# Interface replacements in a minibinder against a DUF2190 family protein

The starting design is a 64-residue minibinder that rests two helices against a DUF2190 family protein from Campylobacterales.

Target sequence: MGLAKQAIEKYDGRVITYTCTKEVRVGDVIPIGASMVGIAVNSGLVGEEISLELEKVWTIKAKTADAIAVGDTLYWDDENKELTLTNTDMVYAGRAISSKTAVAGTVEVKINI

Starting binder sequence: SEREFRRRFLAEKAKRFVKEFKRRFKREGGTDPEEYHRRMQREFKREFKEYKREFERKLKELQQ

Computed backbone of the complex, before any changes:
């Protein structure tokens, strides 16, 4: 008799379906509560379903004043549409895998880890 | 245009829904993003149907 699996794969889990609560363009960062983000892989009007990517490394604009080091925890500022080191009512986004000095620019972030 | 009015009307309703949902979810002690997603999506889909009906009623009032 073989051993029964303790876990069975149900879904890939990398992508979820999302009904737009605002107009969305491909590449938009979408907050999911305060603890997760998704990246839009489709565009959509209000009420339309699209897919959000919950994994991978993404290049995203970061707050100019923030000097970011590899490994830093990053938060999404949905008002200013940028990553930041400061969590003042921001959304957890992930961890930096590239650096940025305190100048305008982007950072590579592995989301939701 | 009617299309633009519809778009703005529905966008405003959706914006208010999200703001109110976030407050309610946090007030109830919610922190689980999977629960947030499932509830937000289920409740929004239900309310969006009502927003469309409300839009149609508003449009009729403006045409009278």
């Amino acid at each position: 008799m073989g051993l029964a699996k303790q876990a069975i794969e149900k879904y890939d889990g990398r992508v979820i379906t999302y009904t737009c609560t605002k107009e969305v363009r491909v590449g938009d960062v979408i907050p999911i509560g305060a603890s997760m983000v998704g990246i839009a892989v489709n565009s959509g009007l209000v009420g339309e379903e699209i897919s959000l990517e919950l994994e991978k490394v993404w290049t995203i604009k970061a707050k100019t004043a923030d000097a970011i080091a590899v490994g830093d925890t990053l938060y999404w500022d949905d008002e200013n549409k940028e990553l930041t080191l400061t969590n003042t009512d921001m959304v957890y986004a992930g961890r930096a895998i590239s650096s940025k000095t305190a100048v305008a620019g982007t950072v590579e972030v592995k989301i939701n880890i | 245009s009617e299309r633009e009015f519809r778009r703005r009307f529905l966008a405003e309703k959706a914006k208010r829904f999200v703001k109110e949902f976030k407050r309610r979810f946090k007030r109830e002690g919610g922190t689980d993003p999977e629960e947030y997603h499932r509830r937000m999506q289920r409740e929004f889909k239900r309310e969006f149907k009502e927003y469309k009906r409300e839009f149609e009623r508003k449009l009729k009032e403006l045409q009278q």

Binder helix 2 supplies most of the interface, lying along the target strand from I16 to C20 and reaching the neighbouring strands and loops. Helix 1 meets the target loop that carries T21 and E23. All structures here are predictions, and the changes in binding are computed from them rather than measured. Each variant carries replacements in the binder and is compared with the parent sequence, the best design up to that point.

## R7->S and A14->H

In helix 1, R7 forms a salt bridge with target E23, and A14 sits against target T21. The variant ranks far lower than the parent sequence, and no reliable binding pose is predicted. Lost charge pairing or crowding by the larger histidine could be responsible.

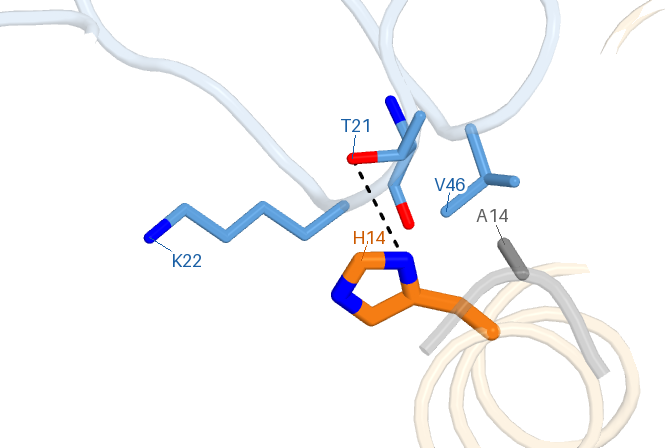
A14->H, with the old side chain in gray, the new one in orange, and target T21, K22 and V46 in blue. Throughout, dashed lines are the polar contacts of just the one model drawn; only those that persist from model to model count as bonds in the text.

## H37->L and F44->N

In helix 2, H37 contacts target I16 and Y18 and hydrogen-bonds to the T17 backbone, while F44 covers target T19 and T21. This pair underperforms heavily in silico, leaving the binder's placement uncertain. Leucine cannot make the side-chain hydrogen bond and asparagine offers little nonpolar surface, so both may contribute.

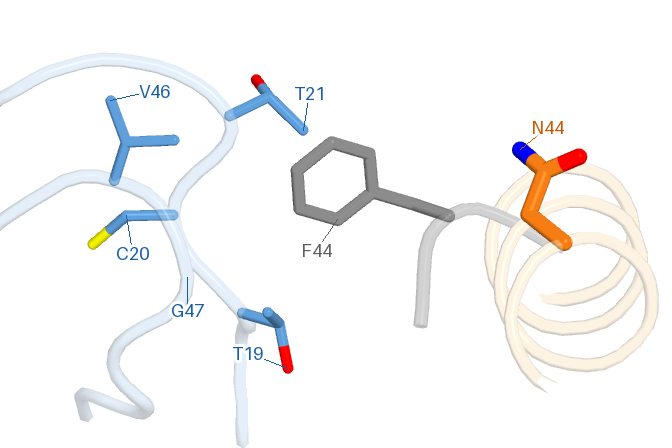
F44->N, laid onto the earlier design's pose, beside target T19, T21 and V46.

## Y36->M and K45->Q

Y36 lies against target I32 and G33, and K45 touches target T19 while pairing with E49. The variant ranks far lower. M36 finds no steady partner, Q45 contacts and hydrogen-bonds to target T19, and the binder shifts, taking A14 off target T21 and P33 off target S35 and M36. The tyrosine ring may help set the binder's position, although its effect is not isolated.

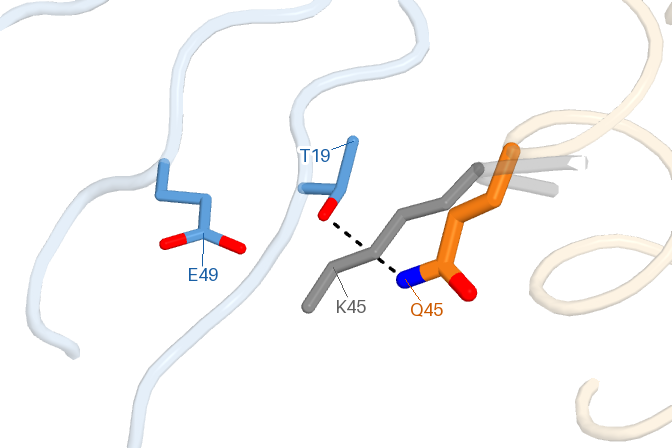
K45->Q beside target T19 and E49.

## A14->P and F44->Y

Both A14 and F44 meet target T21, and F44 also reaches target T19. Replacing them gives a much lower rank and no dependable pose. Proline probably distorts helix 1, and the tyrosine hydroxyl may be hard to accommodate.

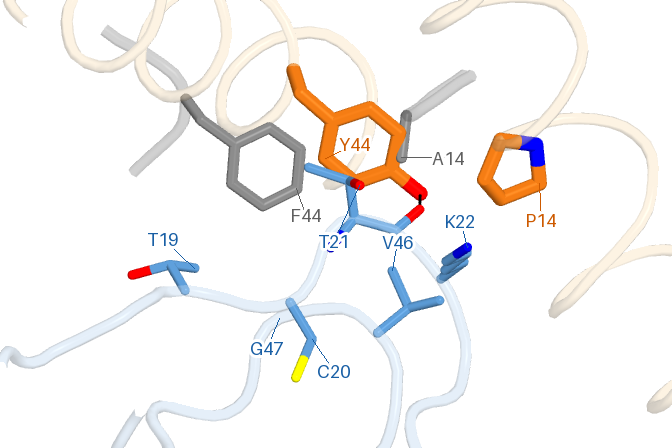
F44->Y and A14->P near target T19, T21, K22 and V46.

## P33->V and F44->H

P33 rests on target S35 and M36, and F44 on target T19 and T21. The variant underperforms by a wide margin in silico and cannot be placed with confidence. Histidine may be too polar for position 44, while valine may suit the early part of helix 2 less well than proline.

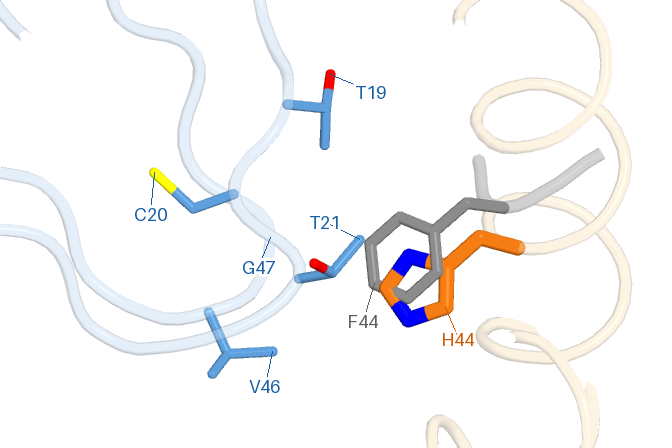
F44->H, laid onto the earlier design's pose, with target T19, T21 and V46.

## M40->A and F48->I

M40, in helix 2, has no consistent target contact, whereas F48 lies over target V46 and G47. This variant outperforms the starting design in silico and becomes the parent sequence.

A40 stays clear of the target, and I48 only grazes V46 and G47. Elsewhere, R7 gains packing with target E23, A14 with target V46 and H37 with target I32, while P33 leaves target S35 and K45 loses its salt bridge. The smaller side chains may let the helices settle differently, but neither can take sole credit.

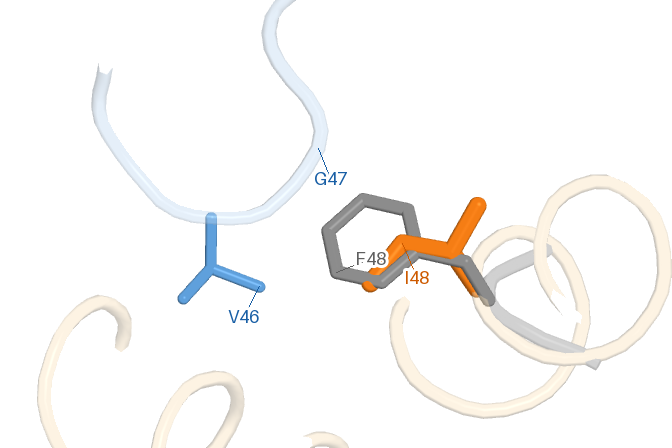
F48->I next to target V46 and G47.

## R24->E and I48->F

R24, in helix 1, has no steady partner on the target, and I48 just brushes target V46 and G47. The variant ranks lower. F48 regains its packing and K45 its salt bridge, but the contacts newly gained by R7, A14 and H37 disappear. The ring may undo the resettling in this context, or the charge reversal may act indirectly.

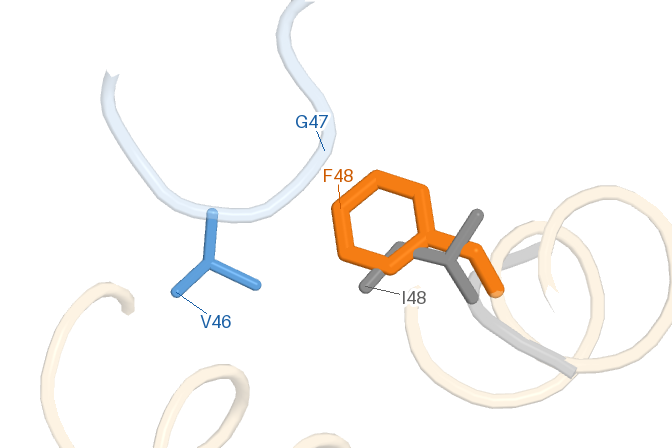
I48->F beside target V46 and G47.

## L10->F and I48->F

L10, in helix 1, packs against target V46, which I48 touches lightly along with G47. Together these replacements underperform strongly in silico. Both rings contact target V46, F48 also covers G47, and the K45 salt bridge returns, yet A14 loses target V46 and H37 loses target I32. Two phenylalanines may be too bulky around one valine.

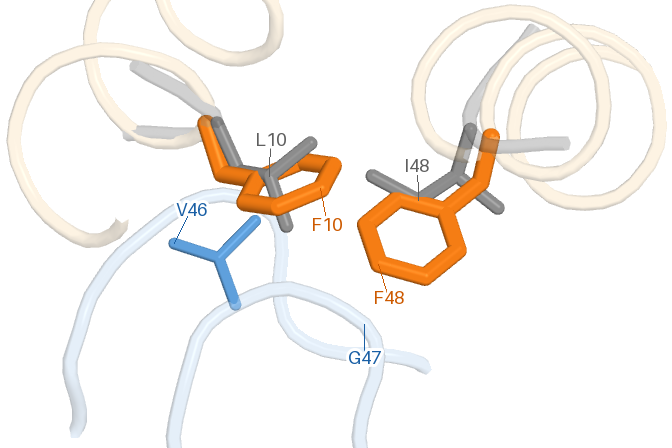
I48->F and L10->F with target V46 and G47.

## A11->G and K45->Q

A11 skims target V46, and K45 lies against target T19. The variant ranks below the parent sequence. G11 keeps the marginal contact and Q45 adds a hydrogen bond to target T19, but A14 and H37 again lose target V46 and I32, respectively. Glycine may loosen helix 1 by more than a new hydrogen bond can offset.

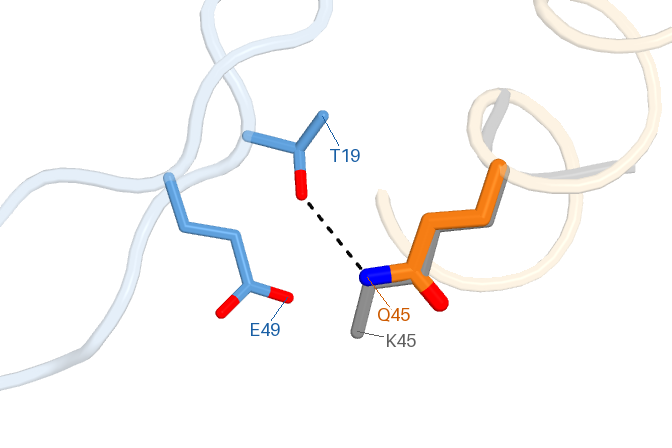
K45->Q with target T19 and E49.

## F44->I and I48->V

F44 spans target T19 and T21, while I48 barely reaches target V46 and G47. The rank is far lower with these replacements, and no trustworthy pose emerges. Shrinking both side chains probably removes too much packing surface from helix 2.

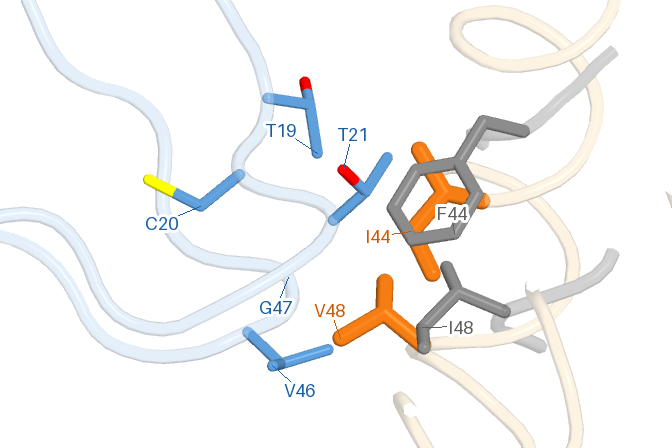
F44->I and I48->V near target T19, T21, V46 and G47.

## R23->K and A40->Q

Neither R23 in helix 1 nor A40 in helix 2 contacts the target consistently. The variant underperforms in silico. K23 remains unengaged, and Q40 grazes target T21. A14 loses that same threonine, P33 moves from target M36 to A34, and Y36 leaves target I32, although E34 and I48 gain contacts. A polar amide at position 40 may disturb the nearby packing.

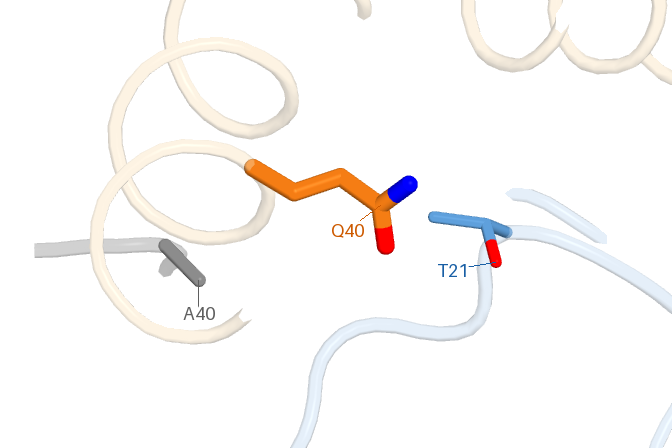
A40->Q beside target T21.

## E34->M and I48->F

E34, in helix 2, has no stable target contact, and I48 sits at the edge of target V46 and G47. This variant ranks higher, and both replacements are carried forward.

M34 packs against target M36, and F48 covers V46 and G47. P33 gains target I32 as Y36 loses it, and A14 leaves target V46. Since I48->F accompanies lower ranks in other variants of the same parent, the new nonpolar contact between methionines is the likelier source of the gain, though it is not tested alone.

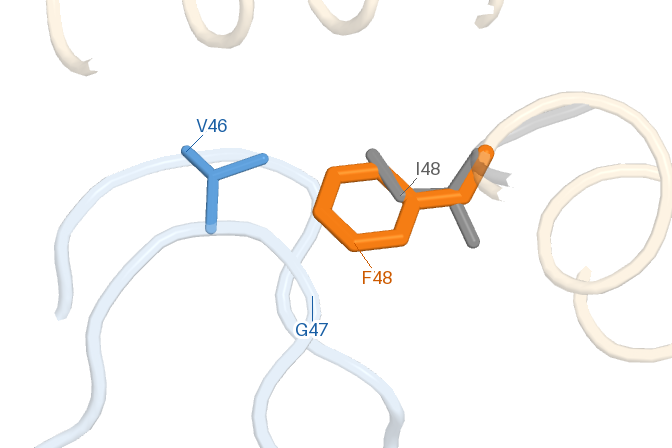
I48->F alongside target V46 and G47.

## A14->E and H37->N

A14 touches target T21, and H37 nestles among target I16, Y18 and I32 while bonding to the T17 backbone. The variant underperforms severely in silico. N37 keeps the hydrogen bond but none of the packing, and E14 contacts target T21 and K22. Despite new contacts from L10, F17 and M34, the R7 salt bridge, the V18 contact and the Q41 bond to the target backbone are lost. Position 37 may need a ring as well as a hydrogen bond, and glutamate may displace helix 1.

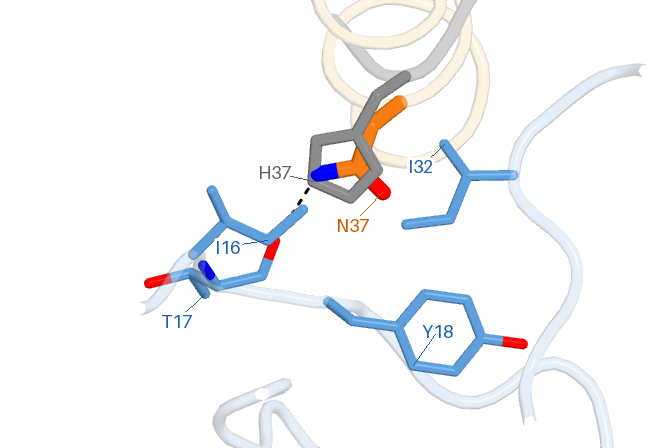
H37->N among target I16, T17, Y18 and I32.

## M34->R and H37->W

M34 meets target M36, and H37 engages target I16, T17, Y18 and I32. With both replaced, the design ranks far lower. R34 holds no steady contact, and W37 retains target I16 and I32 but neither Y18 nor the backbone bond. P33 also loses its packing, and Q41 a hydrogen bond to target T19. Tryptophan is plausibly too large, and arginine a poor partner for methionine.

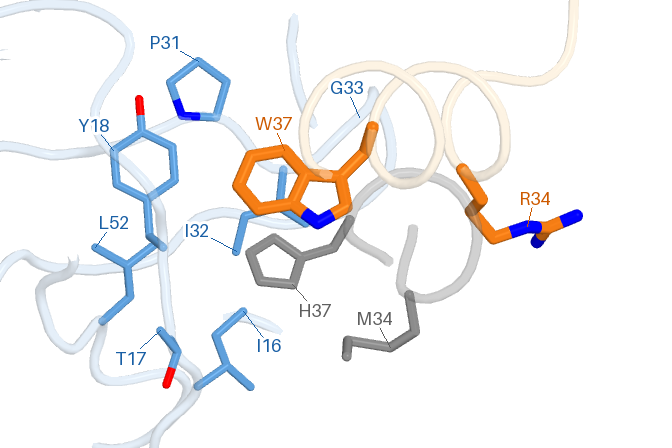
H37->W and M34->R near target I16, T17, Y18 and I32.

## A40->M and E56->K

A40 and E56, both in helix 2, lack steady target contacts. The variant outperforms the parent sequence in silico and takes its place. M40 now packs against target T21, K56 stays off the interface, and Q41 gives up a hydrogen bond to target T19 but keeps the one to its backbone. Methionine makes no such contact in the starting design, so its value may depend on its surroundings. The charge reversal at position 56 could also contribute.

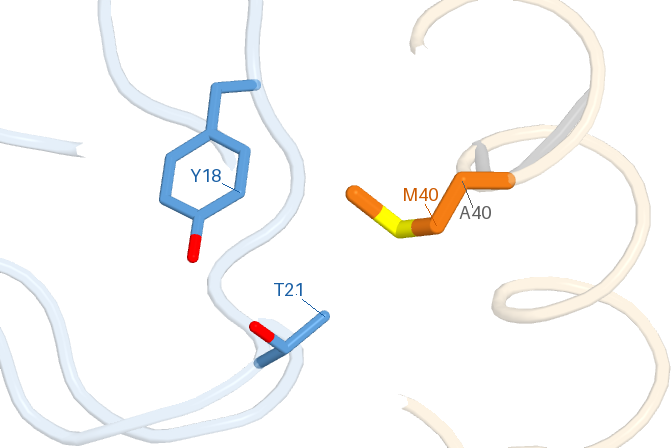
A40->M beside target Y18 and T21.

## F44->W and K45->L

F44 lies across target T19 and T21, and K45 also rests on T19. This variant ranks much lower. W44 keeps both contacts, adds target V46 and hydrogen-bonds to the target C20 backbone, but L45 scarcely reaches T19 and M40 loses T21. The larger ring may gain its contacts at its neighbours' expense, or the loss of lysine may be costly.

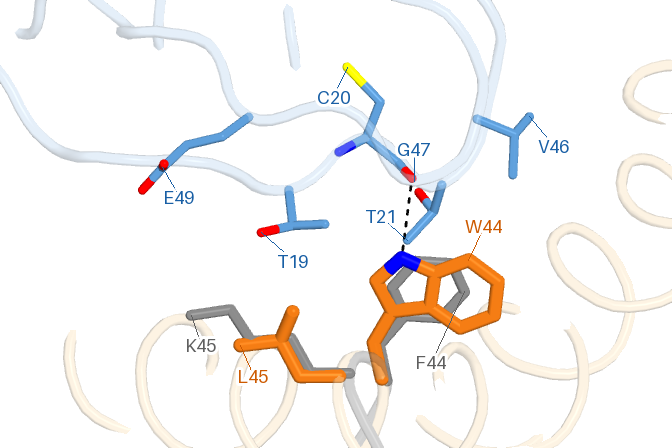
F44->W and K45->L with target T19, C20, T21, V46 and E49.

## The final design

The best design overall comes from the A40->M and E56->K variant. It ranks far higher than the start and has a confidently predicted interface. Because positions 40 and 48 return to their original residues, its only net replacements are E34->M and E56->K.

Final binder sequence: SEREFRRRFLAEKAKRFVKEFKRRFKREGGTDPMEYHRRMQREFKREFKEYKREFKRKLKELQQ

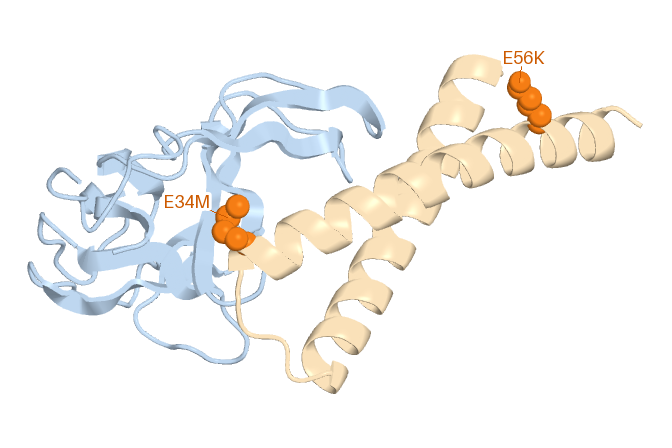
The final complex, with the target in pale blue, the binder in pale orange, and the side chains that differ from the start as orange spheres.

## What this target wants from a binder

The predictions favor a helix laid along target I16 to T21, combining nonpolar packing with hydrogen bonds to the strand's backbone. At its centre, binder H37 and Q41 provide both, while F44 covers target T19 and T21. Around them, the preferred binder has P33 and a nonpolar M34 against target M36, an aromatic Y36 against target I32 and G33, and a small A14 joining V18 and M40 at target T21.

Positions 40 and 48 depend on context, with alanine and isoleucine favored together in one setting, and methionine and phenylalanine in another. Binder K45 stays on target T19, but its salt bridge appears dispensable.

The predictions disfavor replacing H37 or F44, putting histidine, glutamate or proline at position 14, and crowding target V46 with two rings. Because every variant pairs two replacements, these preferences for single positions remain inferences.